User: A glutamate sits on a helix beside hydrophobic strands in my target, a bacterial DUF5606 domain-containing protein.

The target: MEFNKIIAVTGKPGLFEILSQTKTGVIVKSIVDGKRFPITATHNVSLLENIAIYTYEEEVPLAKIFKNIADKEDNKEAISHKESAAKLTEYFSEILPDFDEERVYASNIKKVIQWYNTLAKANFDFNTLAVEAVTAEEEE

The starting nanobody: QLQLVESGGGLVQAGGSLRLSCTASGSVLKQGWFRQGPGKEREFVAYIFVVFGTTYYADSVKGRFTISRDNAKNTLYLQMNSLKSEDTAVYYCAAWSLDTGSSWVWGKGTRVTVSS

Folding the sequences together gives this model.
């Protein structure tokens, strides 16, 4: 499972791995339940590799944030995304101390933690992100 | 083997426009443009998530450059408007497919020079 093949789909919970390309979309596998199905060009799709979180000085790629969580948690699951907004925000402050509190909402933090735990449960190798973080200036 | 053929570079005065083209020899999931200015490292310009049509731009070019694709011709375009001297660079077409995994495949590049 490679990070650059992982997508989120608006209106669909969880994360998906792109398996193949079609003329009108992609075939994906749900990381949560392993089910395969098509995602078409009419869906609103985001590549996780293109997601970043605001800090007061710069945007930080999601991959770097996941690597920081993985380092803190020894590659295990983080706190539950169902914890209170206050607890999730406190946890996130340890991961990214300078996040822009005016642009980054509790709902964004909850989703980041939920996505991390989804990948951790699927035994994603977060060490591959360390290599990508070293070359962060070469996006895509 | 995926091949990328760029064209459209040249000399243009500041404030002018150019359109770059890049034809890919096979299916791609992402296709885009990077550039390398004199004495600088290669930097991202724009790319398209091909099937979904979603576009991504570097902040330095937003509002001035438009990326698009003719899927029938398997050809990527970069419309560059309001060109500045800072846009002077070799522009590289790049593509990414499921077969290439974690690396971009690069074209040979096309030179754009913006004069005052």
């Amino acid at each position: 499972m490679e990070f650059n093949k992982i997508i989120a789909v608006t209106g669909k919970p969880g994360l998906f791995e792109i398996l193949s390309q079609t003329k009108t979309g992609v075939i994906v596998k749900s990381i949560v339940d392993g089910k395969r199905f098509p995602i078409t060009a009419t869906h609103n799709v985001s590549l996780l590799e293109n997601i970043a979180i605001y800090t007061y000085e710069e945007e930080v790629p999601l991959a770097k944030i996941f690597k920081n969580i993985a380092d803190k948690e020894d590659n295990k699951e983080a706190i539950s995304h169902k914890e209170s907004a206050a607890k999730l925000t406190e946890y996130f402050s340890e991961i990214l101390p300078d996040f822009d509190e005016e642009r980054v909402y509790a709902s964004n933090i909850k989703k980041v933690i939920q996505w991390y735990n989804t990948l951790a449960k699927a035994n994603f190798d977060f060490n591959t992100l360390a290599v990508e973080a070293v070359t962060a200036e070469e996006e895509e | 083997q995926l091949q990328l053929v760029e064209s459209g570079g040249g000399l243009v005065q500041a404030g002018g426009s150019l359109r770059l083209s890049c034809t890919a020899s096979g299916s791609v999931l992402k296709q885009g443009w990077f550039r390398q200015g004199p004495g600088k490292e290669r930097e991202f310009v724009a790319y398209i998530f091909v099937v979904f049509g979603t576009t991504y731009y570097a902040d330095s070019v937003k509002g001035r450059f438009t990326i698009s694709r003719d899927n029938a011709k398997n050809t990527l375009y970069l419309q560059m408007n309001s060109l500045k001297s800072e846009d002077t660079a070799v522009y590289y077409c790049a593509a990414w497919s499921l077969d290439t995994g974690s690396s971009w495949v690069w074209g040979k590049g096309t030179r754009v020079t913006v004069s005052s």

Reply: Every structure and binding effect here comes from computation rather than measurement. Numbering runs sequentially along each chain, without an antibody scheme.

User: Say whether the nanobody swap L98E raises binding.

Reply: It doesn't; predicted binding drops. Binder Leu98 rests against target Lys5, Ile18 and Ser20, while the mutant has no reliable placement. A charge probably sits poorly beside Ile18, even with a lysine nearby.

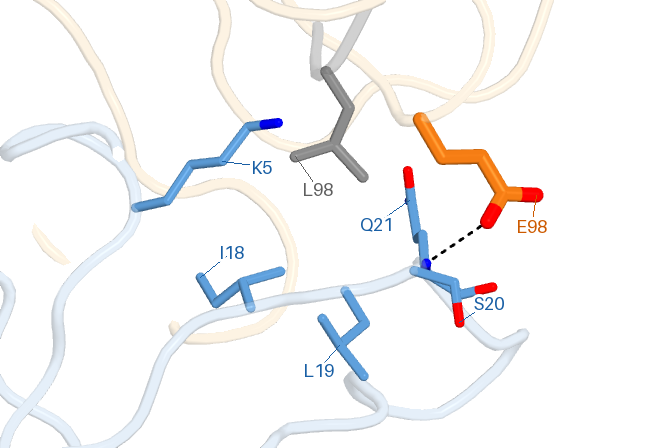
L98E near target Lys5, Ile18 and Ser20, with the old side chain gray, the new orange and target residues blue. Each close-up shows one of several predicted models, with close polar atoms joined by dashes; the description keeps to bonds found in a majority of the models.

User: Describe the change in predicted affinity from L29T, V51N and W96L.

Reply: Predicted affinity falls. Binder Leu29 normally meets target Ile18 and Gln21, Val51 meets Gln21, Thr24 and Gly25, and Trp96 meets Lys5. Smaller or more polar replacements may weaken that packing, but the mutant's pose is uncertain and no swap can be singled out.

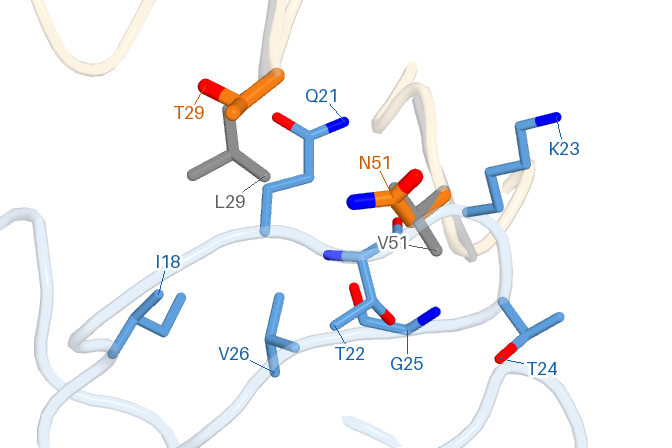
V51N and L29T overlaid on the earlier pose, near target Ile18, Gln21 and Thr24.

User: Does W104N do anything to binding at all?

Reply: Yes, it is predicted to weaken it. Binder Trp104 only grazes target Glu139, so its contacts don't explain why the mutant lacks a dependable pose.

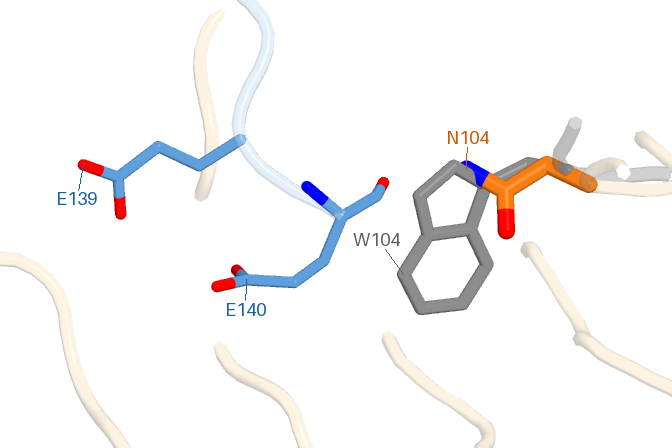
W104N overlaid on the earlier pose, near target Glu139 and Glu140.

User: Tell me plainly whether T55P, W96Q and L98I help or harm.

Reply: They help predicted binding, making this mutant the current lead. Binder Gln96 trades tryptophan's packing against target Lys5 for a hydrogen bond to Asn4. Binder Ile98 makes a backbone hydrogen bond to target Lys5 and lies against Leu19 and Ser20. Position 55 has no lasting contact either way.

Elsewhere, binder Lys30 gains a hydrogen bond to the target's Asn4 backbone, while binder Leu29 loosens from Gln21. The added polar bonds may explain the gain.

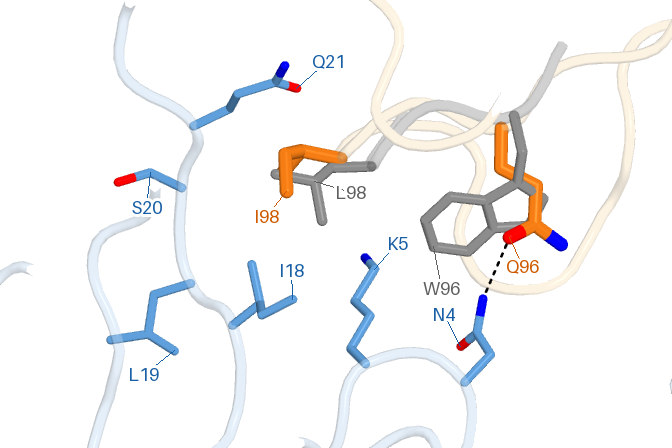
L98I and W96Q near target Asn4, Lys5, Leu19 and Ser20.

User: Does K30R raise binding?

Reply: It doesn't; modelled binding drops sharply. Binder Lys30 forms a salt bridge with target Glu49, lies along Leu47 and bonds to the Asn4 backbone. Arginine keeps the charge yet yields no convincing pose, suggesting its broader tip fits badly.

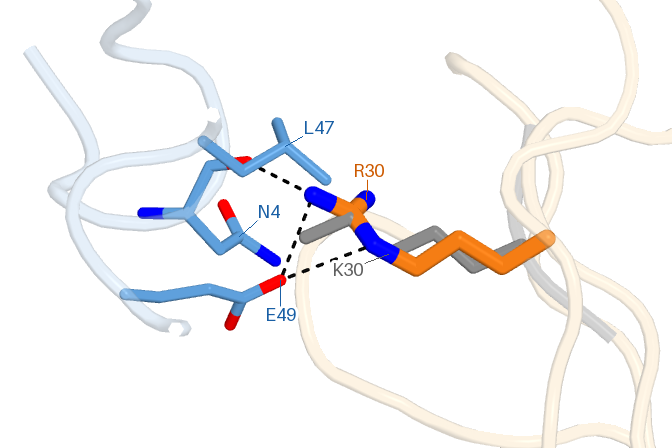
K30R near target Asn4, Leu47 and Glu49.

User: How does affinity change with L29G, Y47F and Y56M?

Reply: Predicted affinity falls steeply, with no trustworthy pose. Both binder tyrosines touch target Asn50, and Tyr47 hydrogen-bonds to Glu49 and Asn50, which phenylalanine's side chain cannot do. Binder Leu29 has little contact, though glycine could loosen its loop. Any of these might contribute.

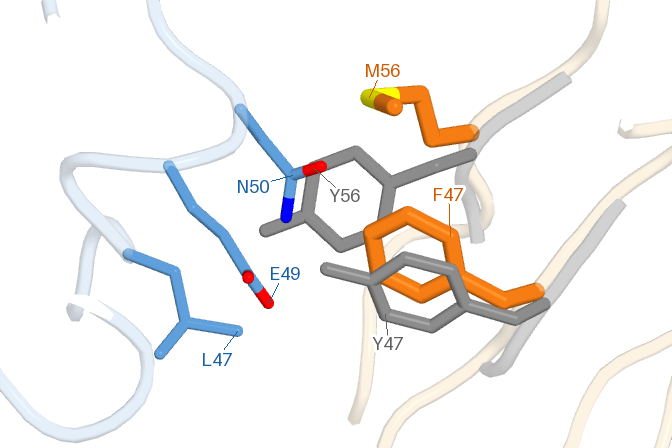
Y47F and Y56M overlaid on the earlier pose, near target Leu47, Glu49 and Asn50.

User: Does V28P do anything to binding?

Reply: Yes, it strengthens predicted binding and joins the current lead. Binder Pro28 keeps valine's backbone hydrogen bond to target Gln21, and binder Tyr47 gains packing against target Leu47. Proline may steady the loop in a useful shape.

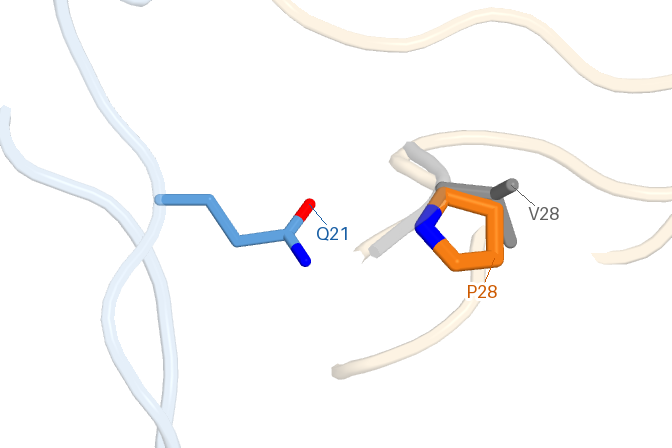
V28P beside target Gln21.

User: Do Y47N and G101A help or harm?

Reply: They harm predicted binding badly, leaving the placement unresolved. Asparagine is probably too short to reach binder Tyr47's target partners, Leu47, Glu49 and Asn50. Alanine might also disturb the backbone hydrogen bond from binder Gly101 to target Asn4.

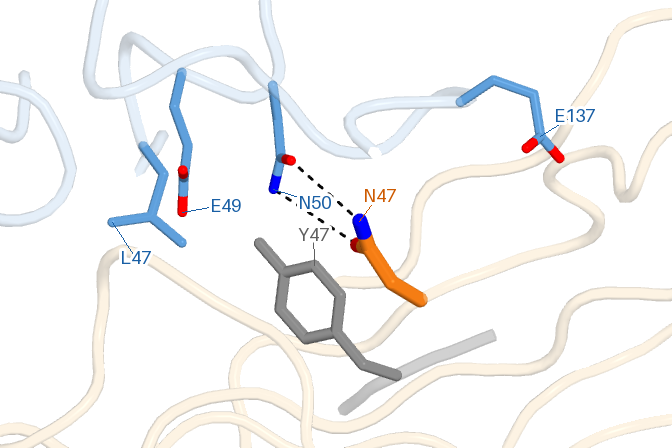
Y47N near target Leu47, Glu49 and Asn50.

User: Say whether K30N, Y47F and F52L raise binding.

Reply: They don't; computed binding is far lower, with no clear pose. The binder loses both the charge and the hydroxyl that engage target Glu49. It also gives up the Phe52 ring, which spans target Val26, Ile39, Thr40, Ala41 and Val45. These losses can't be separated.

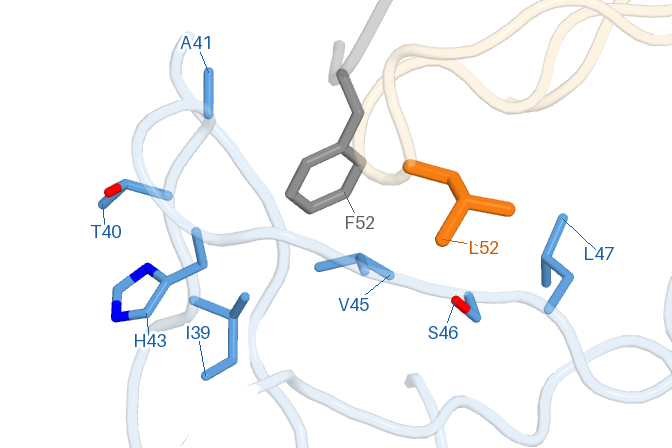
F52L overlaid on the earlier pose, near target Ile39, Ala41 and Val45.

User: Describe what P28L, V51L and F52M do to affinity.

Reply: Predicted affinity falls a long way, and the pose becomes uncertain. Binder Pro28 bonds to target Gln21, Val51 fits against Gln21, Thr24 and Gly25, and Phe52 covers the patch around Ile39. All the replacements are hydrophobic, so shape or rigidity probably matters too.

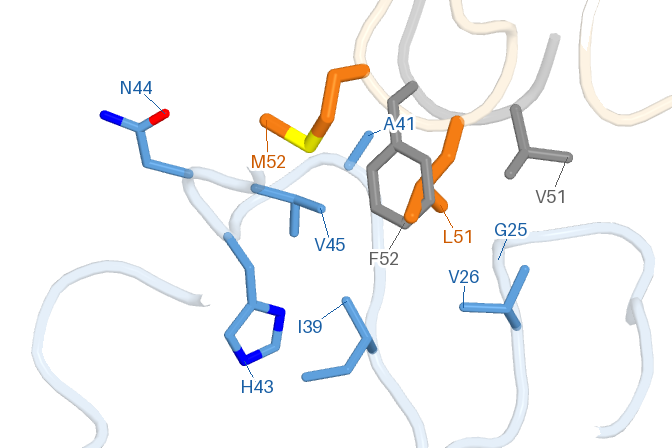
V51L and F52M near target Gly25, Val26, Ile39 and Val45.

User: Do Q96W and I98L affect binding at all?

Reply: Yes, they weaken it in the prediction. The restored binder residues resume their old packing, Trp96 against target Lys5 and Leu98 against Lys5, Ile18 and Ser20, and binder Leu29 regains Gln21. However, backbone hydrogen bonds to target Lys5 and Asn4 disappear, as does binder Lys30's contact with Leu47.

This supports Gln96 and Ile98 as a pair. Since Gln96 only brushes target Asn4 in the current lead, they may work by positioning the loop.

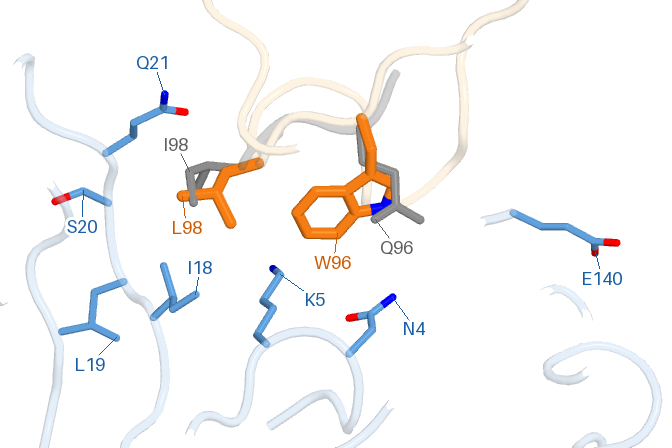
I98L and Q96W near target Asn4, Lys5, Ile18 and Ser20.

User: Tell me plainly whether Y47S helps or harms.

Reply: It harms predicted binding. Binder Ser47 scarcely reaches target Asn50, losing tyrosine's packing and its hydrogen bonds to Glu49 and Asn50. The pose shifts, with binder Leu29 settling against target Gln21 and binder Lys30 losing its bond to Asn4. This lone swap shows that tyrosine contributes, probably through both reach and polarity.

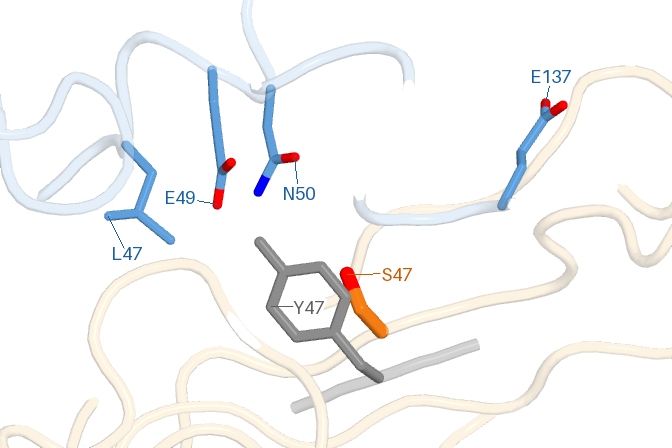
Y47S near target Leu47, Glu49 and Asn50.

User: Do L29I and V51G raise binding?

Reply: They don't; expected binding is much lower, with no credible placement. Binder Leu29 only skims target Gln21 and Val26, whereas Val51 nestles against Gln21, Thr24 and Gly25. Removing valine's side chain is a plausible cause, though it isn't isolated.

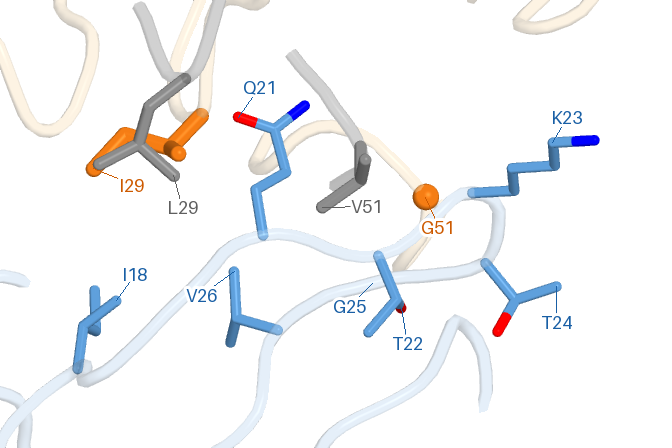
V51G and L29I near target Gln21, Thr24, Gly25 and Val26.

User: Describe the affinity change from F49Y.

Reply: Predicted affinity falls sharply, and no reliable pose emerges. Binder Phe49 sits among target Ile7, Ile18, Val45 and Leu47. These hydrophobic strand residues probably offer an added hydroxyl neither room nor a bonding partner.

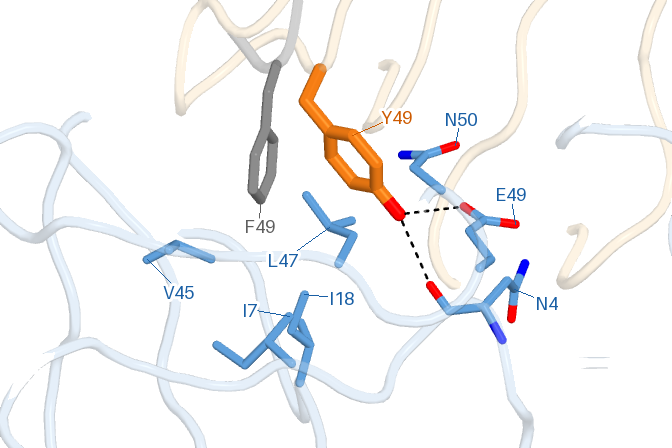
F49Y near target Ile7, Ile18, Val45 and Leu47.

User: Do Y47F and Y56R do anything to binding?

Reply: Yes, they greatly weaken modelled binding and leave the pose in doubt. Binder position 47 loses the hydroxyl suited to target Glu49 and Asn50, while a flexible, charged chain replaces the Tyr56 ring against Asn50. Every mutant containing Y47F fares poorly, but each carries other swaps.

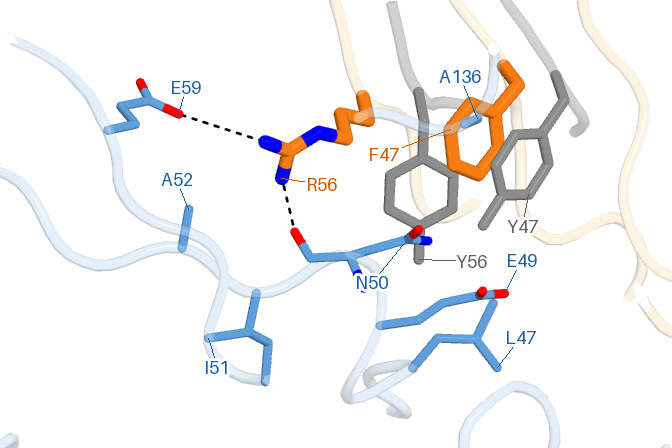
Y47F and Y56R near target Leu47, Glu49 and Asn50.

User: Do T54L and S103R help or harm?

Reply: They help predicted binding, and both enter the current lead. Binder Leu54 just grazes target Val45, where threonine has no lasting contact, and binder Phe49 loses its packing against Val45. Neither serine nor arginine at 103 steadily touches the target. The contacts don't explain this gain.

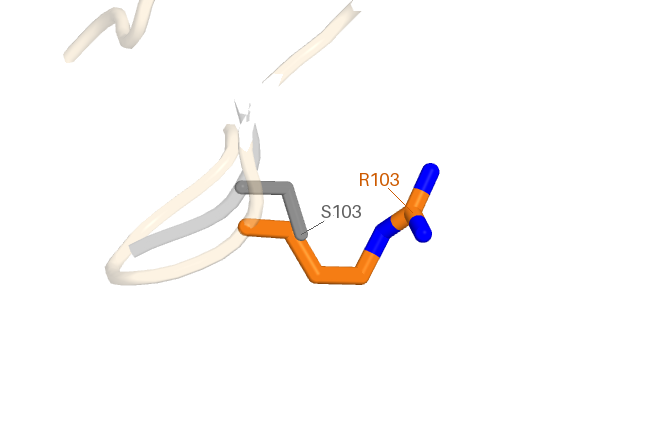
S103R, with no target residue close enough to draw.

User: Which design comes out best overall?

Reply: The one carrying V28P, T54L, T55P, W96Q, L98I and S103R. Its predicted binding is far better than the starting nanobody's, with moderate confidence in the interface.

Its sequence: QLQLVESGGGLVQAGGSLRLSCTASGSPLKQGWFRQGPGKEREFVAYIFVVFGLPYYADSVKGRFTISRDNAKNTLYLQMNSLKSEDTAVYYCAAQSIDTGSRWVWGKGTRVTVSS

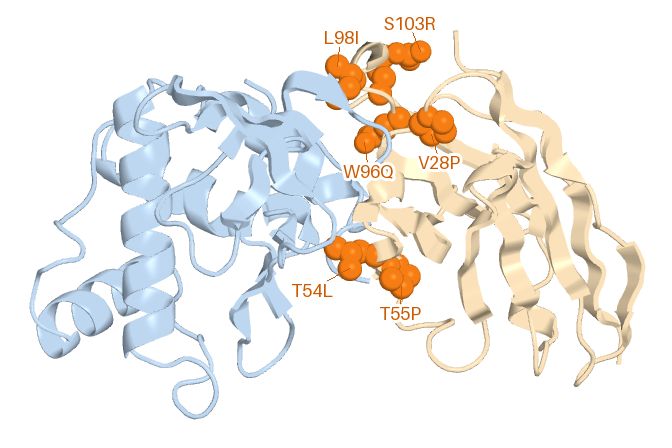
The final complex, with the target pale blue, the binder pale orange and side chains that differ from the start as orange spheres.

User: What does this target want from a binder?

Reply: The predictions favor precise polar contacts beside closely fitted hydrophobic ones. Single swaps give the clearest support: binder Lys30 for target Glu49 and Asn4, binder Tyr47 for Glu49 and Asn50, and binder Phe49 for Ile18 and Leu47. They also favor binder Pro28, which keeps the backbone bond to target Gln21.

Grouped swaps favor binder Gln96 with Ile98 beside target Asn4 and Lys5. More tentatively, they support keeping the binder's compact Val51 against target Gly25, aromatic Phe52 on the Ile39 patch, and Tyr56 against Asn50.

On the binder, the predictions argue against a negative charge at 98, arginine at 30, a short side chain at 47, a hydroxyl on the ring at 49 and asparagine at 104.